Researcher: The target is a terminase from Lactobacillaceae: MSEISPKEFKAHVAKSKTYFNKAFSDVPEEKEDVKKAIVDQLAFATVNLQTLQEDIIENGPIVLFENGSQKMMRENPAQKSYVSVINRWTALVKELNGLLPKDVAPVEIDASEDIIKMFKGEK

The starting minibinder is: DRFVEWARQDPDFLLMSLLHLAIDAPKAAKEFRRRAREVAKAKDPEAAFDELLRFMRRELRRARSQ

Predicted starting complex, target first:
Amino acid sequence: MSEISPKEFKAHVAKSKTYFNKAFSDVPEEKEDVKKAIVDQLAFATVNLQTLQEDIIENGPIVLFENGSQKMMRENPAQKSYVSVINRWTALVKELNGLLPKDVAPVEIDASEDIIKMFKGEK
Amino acid sequence: DRFVEWARQDPDFLLMSLLHLAIDAPKAAKEFRRRAREVAKAKDPEAAFDELLRFMRRELRRARSQ
């Protein structure tokens, strides 16, 4: 299901904000306004990535484009957007980690990192 | 299954899928991590990994319908 209502979108954004606020709870209180601004953008990007993933899964990375009677195969616009948004998402996580005190280890979004290592055969 | 294919080939796709599971269905994300640690010990690790990814897909679909 690649289309969601505005209400559902807002609900997913709220859940994502809750997640990232907890994950970056070690950001000092004096940086809370900056943290909020970044988390707002990160949560929006996260929900957009979810929508784009579902579009790619459902429709594939190459889709039929029709313009009147003309038909052609082209890259799914969701595929292009996905690559762009993942890059911005990654940069936002790096910015949030930059707000942490020097003696706090960077937050790994991290449920997946051990698993990626296992899949690749790394330790 | 496009989900399984993509998740096996693209680490960012797998990362994002697990992140969405952790946000939307934290119990399922915990179970995914538990089962993932058993994949290397399975008799057929490739088949076990496919089943794990199908589990993740099912839980993601269930979470979105709620």

Modeller: All structures and binding outcomes here are computed estimates, and none has been measured.

Researcher: The first round is F49K, in binder helix 4, where the phenylalanine rests against target F119. What happens?

Modeller: Predicted affinity rises, and this becomes the incumbent. K49 still touches target F119, adds M118 and hydrogen-bonds to that residue's backbone. Binder L14, V39 and L53 also join this patch, though some contacts elsewhere disappear. A flexible chain may fit here more easily than a rigid ring.

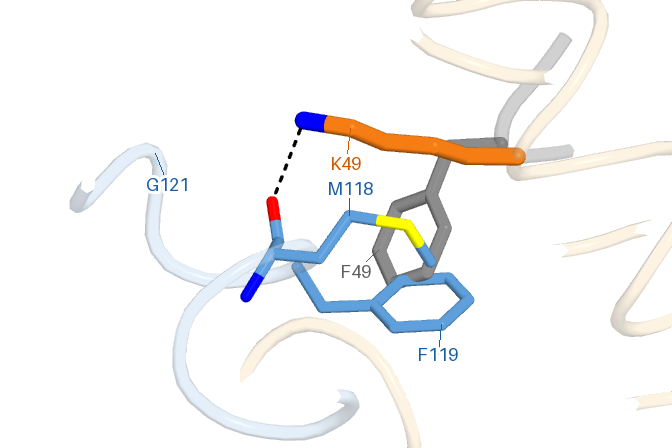
F49K, with the old side chain in gray, the new one in orange and target M118, F119 and G121 in blue. Here and below, any dashes link polar atoms that lie close in one sampled model; the text counts only contacts that most of the models share.

Researcher: Binder L53, a turn along the helix, now touches target F119. What about L53M?

Modeller: Predicted affinity is about level, so leucine stays. Methionine also meets F119, suggesting that either hydrophobic chain can cover the ring.

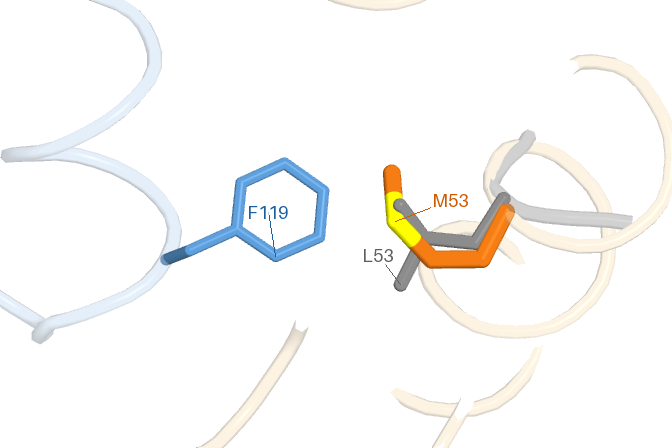
L53M beside target F119.

Researcher: Also in helix 4, R57 forms a salt bridge with target E54 and touches target I57. How does R57Y fare?

Modeller: It is expected to be a weaker binder. Tyrosine keeps the I57 contact but has no positive charge to pair with E54, which probably explains the cost.

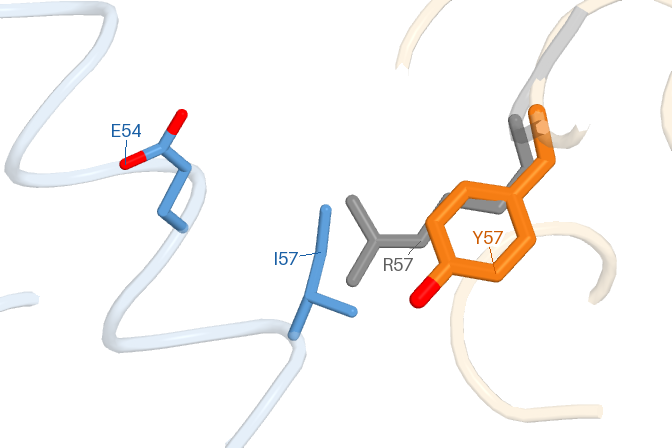
R57Y with target E54 and I57.

Researcher: In helix 1, W6 lies against target I56. What does W6L do?

Modeller: The variant is more likely to bind, by the model, and becomes the incumbent. Leucine reaches both I56 and I57 on the target, and binder F13 and S17 gain hydrogen bonds to target Y82 and Q53, respectively. The smaller side chain may let the helices settle better.

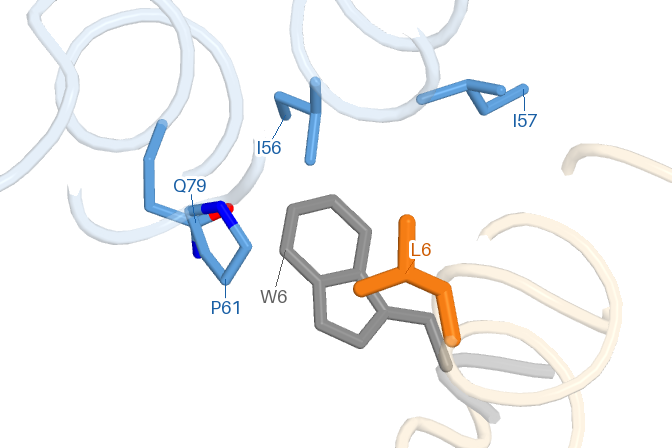
W6L with target I56, I57, P61 and Q79.

Researcher: Binder R2, in the same helix, hydrogen-bonds to the backbone of target I57 and E58 and touches I57 and G60. And R2L?

Modeller: Predicted affinity falls. Leucine retains only the nonpolar contact with I57. Arginine probably caps the exposed carbonyls at the end of this target helix, which a hydrocarbon cannot do.

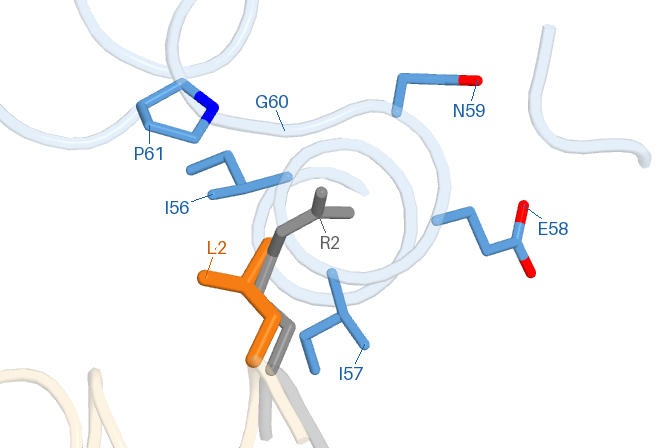
R2L beside the target stretch from I56 to P61.

Researcher: Its neighbour F3 also leans on target I57. How does F3V compare?

Modeller: The model makes it less likely to bind. Valine still touches I57, but may cover less of it, and its branched shape is less suited to a helix.

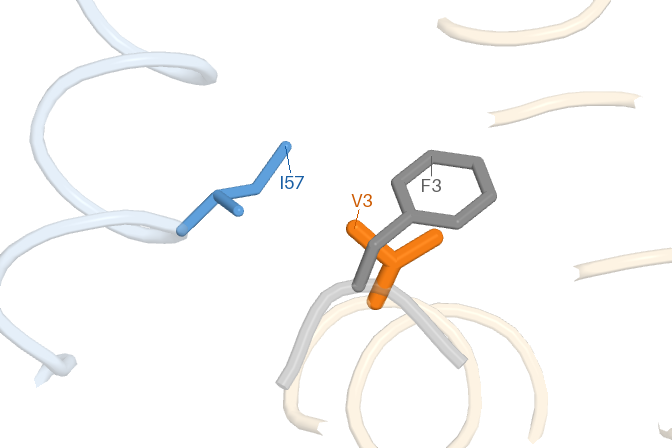
F3V next to target I57.

Researcher: In helix 2, F13 sits against target Q53 and I57, with backbone hydrogen bonds to Q53 and Y82. What comes of F13Q?

Modeller: A weaker binder is expected. Glutamine adds a hydrogen bond to target Q53 and touches Y82, but loses I57 and the backbone bond to Y82. Binder H20 also loses its bond to Q53. The new polar contact apparently cannot repay those losses.

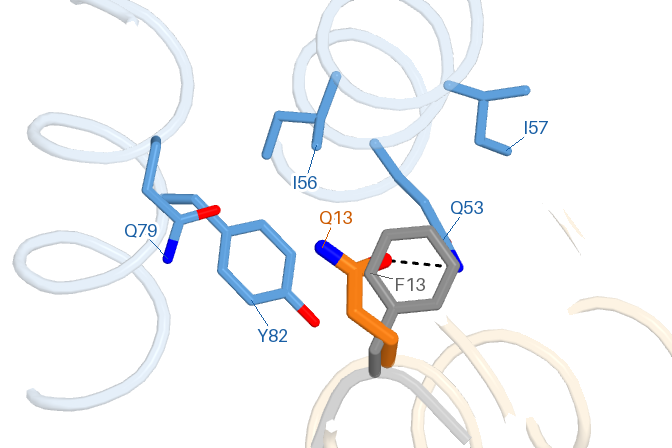
F13Q among target Q53, I56, I57, Q79 and Y82.

Researcher: R62, in binder helix 4, has no lasting contact with the target. What about R62K?

Modeller: Predicted affinity hardly moves, and the incumbent stands. Lysine finds no steady partner either, so this charge-preserving edit probably goes unnoticed at the interface.

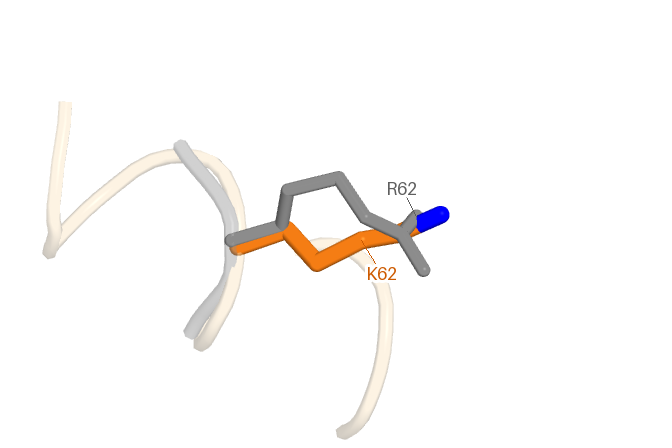
R62K, with no target residue near enough to draw.

Researcher: Binder K49 touches target M118 and F119 and bonds to the M118 backbone. What happens with K49I?

Modeller: It is about as likely to bind, by the model, so lysine stays. Isoleucine keeps only F119, which suggests the hydrogen bond is dispensable. The earlier gain may owe more to removing phenylalanine than to adding lysine.

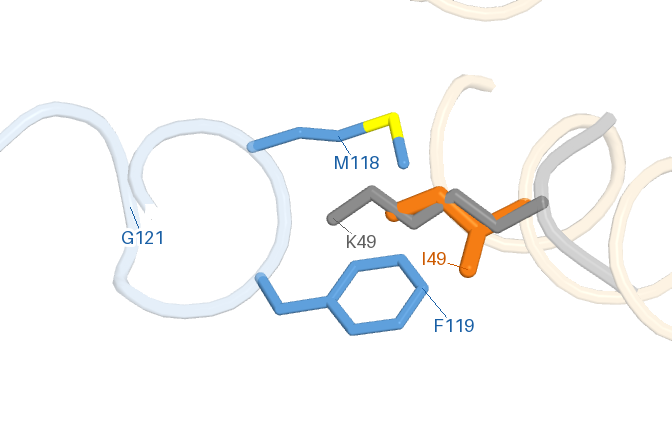
K49I with target M118, F119 and G121.

Researcher: F13Y adds a hydroxyl to the binder ring lying against target Q53 and I57. How does that round go?

Modeller: Predicted affinity drops. Like glutamine, tyrosine touches target Y82 but gives up I57 and the backbone bond to Y82. This site seems to prefer a wholly nonpolar side chain.

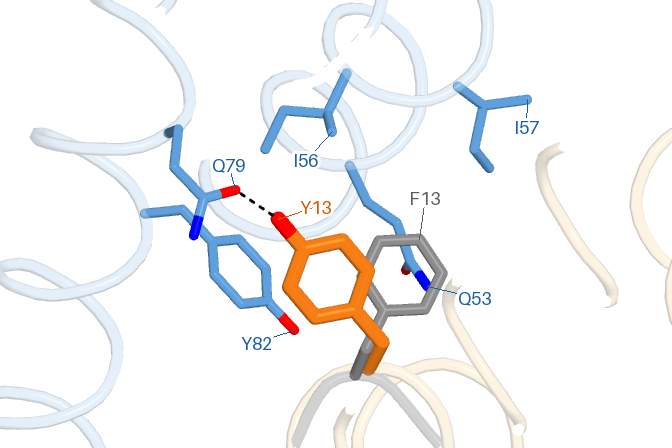
F13Y among target Q53, I56, I57, Q79 and Y82.

Researcher: Next door in helix 2, L14 contacts target I116 and F119. What does L14P do?

Modeller: It is far less likely to bind, by the model. No reliable arrangement of the complex emerges, so there are no new contacts to read. Proline lacks the backbone NH used in helical hydrogen bonding and may distort the helix while removing leucine's hydrophobic reach.

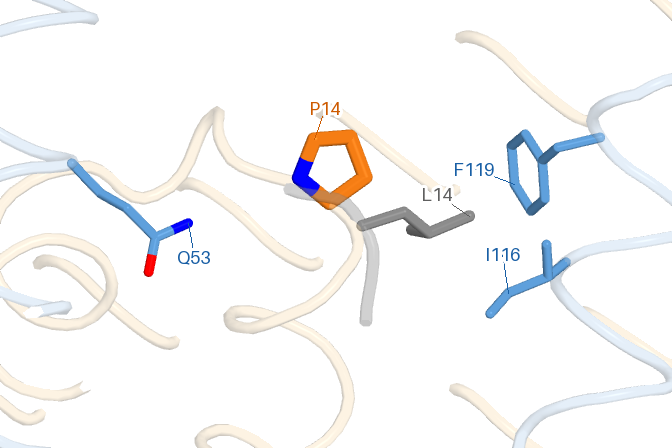
L14P laid onto the incumbent's pose, with target Q53, I116 and F119.

Researcher: Back to binder L53, against target F119. What about L53R?

Modeller: Predicted affinity falls sharply, and the binder cannot be placed with confidence. Since methionine is tolerated, the likely trouble is putting a charge into a hydrophobic cluster.

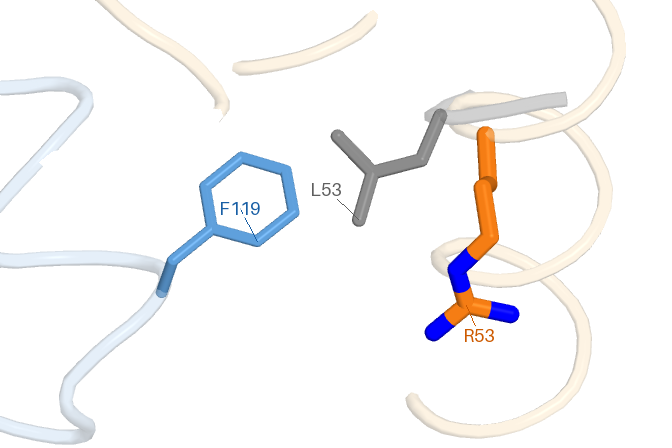
L53R superimposed on the incumbent's pose, beside target F119.

Researcher: F3L puts leucine where the binder's ring meets target I57. What is the result?

Modeller: It is expected to be a weaker binder. Leucine preserves the I57 contact, as valine does. Because leucine suits helices well, losing the broad aromatic surface is the more plausible explanation for both.

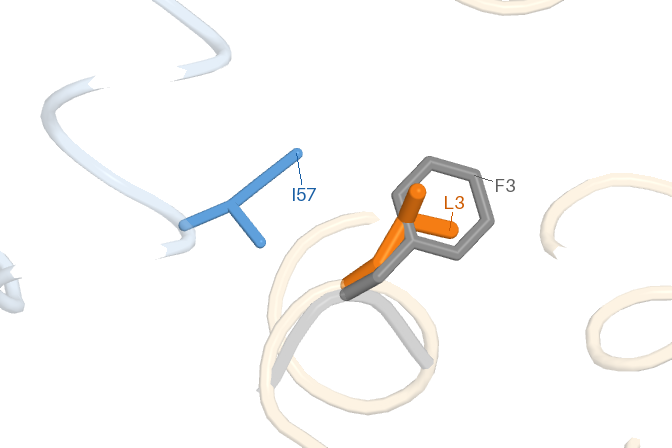
F3L next to target I57.

Researcher: And L14V, where the binder's leucine spans target I116 and F119?

Modeller: Modelled affinity falls. Valine reaches only F119, while binder D12 loses target I86 and binder F13 loses its bond to target Y82. Leucine's extra length appears necessary to bridge the patch.

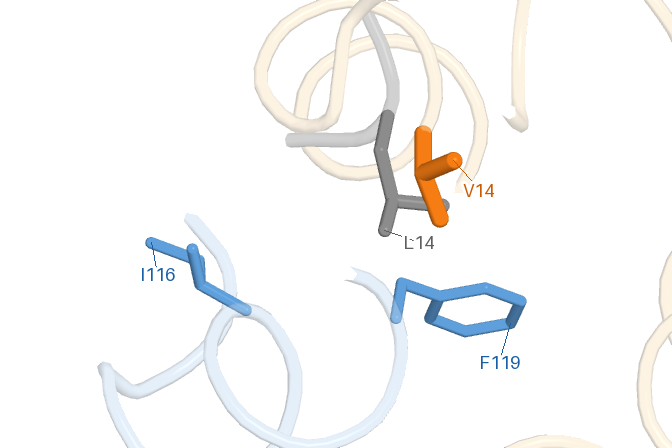
L14V with target I116 and F119.

Researcher: A40, in binder helix 3, has no consistent target partner. How does A40K fare?

Modeller: It is expected to be a much stronger binder and becomes the incumbent. K40 only grazes target K123. Elsewhere, binder D10 gains a hydrogen bond to target Y82 and binder F13 settles against that ring, while binder L15 loses target I116. These contacts do not readily explain so large a gain.

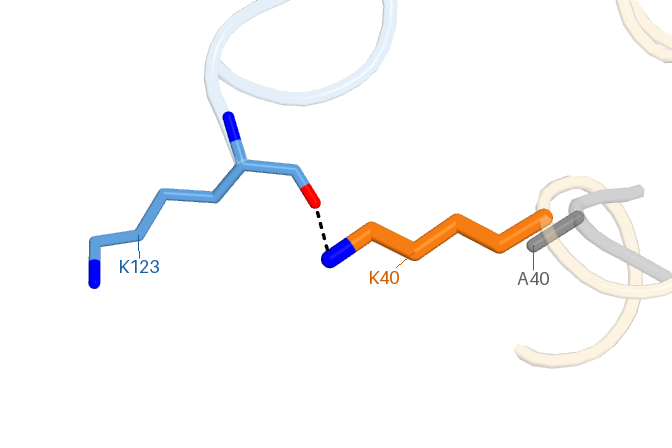
A40K near target K123.

Researcher: In the same helix, A29 just brushes target D110. What does A29H give?

Modeller: Predicted affinity is essentially unchanged, so alanine stays. Histidine hydrogen-bonds to D110, as does the backbone of binder L19. These bonds may do little more than replace those made with water.

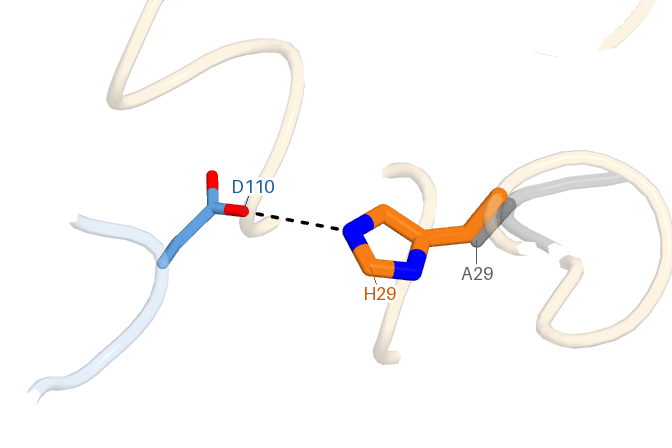
A29H beside target D110.

Researcher: Which design is best overall?

Modeller: The one carrying F49K, W6L and A40K, which has a confidently modelled interface and is expected to be a far stronger binder than the start. Its sequence is: DRFVELARQDPDFLLMSLLHLAIDAPKAAKEFRRRAREVKKAKDPEAAKDELLRFMRRELRRARSQ

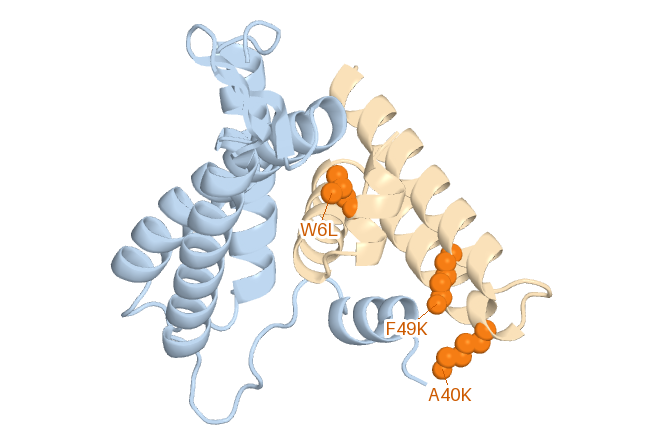
The whole final complex, with the target in pale blue, the binder in pale orange and the side chains from W6L, A40K and F49K as orange spheres.

Researcher: What does this target want from a binder?

Modeller: The predictions favor hydrophobic cover over two patches, with polar links at the edges. Around target I56 and I57, they prefer phenylalanine at binder positions 3 and 13, and leucine over tryptophan at 6. Arginines flank that patch, with binder R2 bonding to the target backbone and binder R57 pairing with target E54.

Around target I116, M118 and F119, they favor leucine at binder position 14, leucine or methionine at 53, and lysine or isoleucine at 49. Lysine at 40 is strongly preferred to alanine, for unclear reasons. Binder M16, L19, H20 and I23 also line the modelled interface along helix 2, though no edit tests them.

Above all, the predictions argue against proline at binder position 14 and arginine at 53. They also disfavor smaller side chains at 3 and 14, polar groups at 13, and trading the arginines at 2 and 57 for the uncharged residues tried. An extra hydrogen bond alone is no assurance of higher predicted affinity.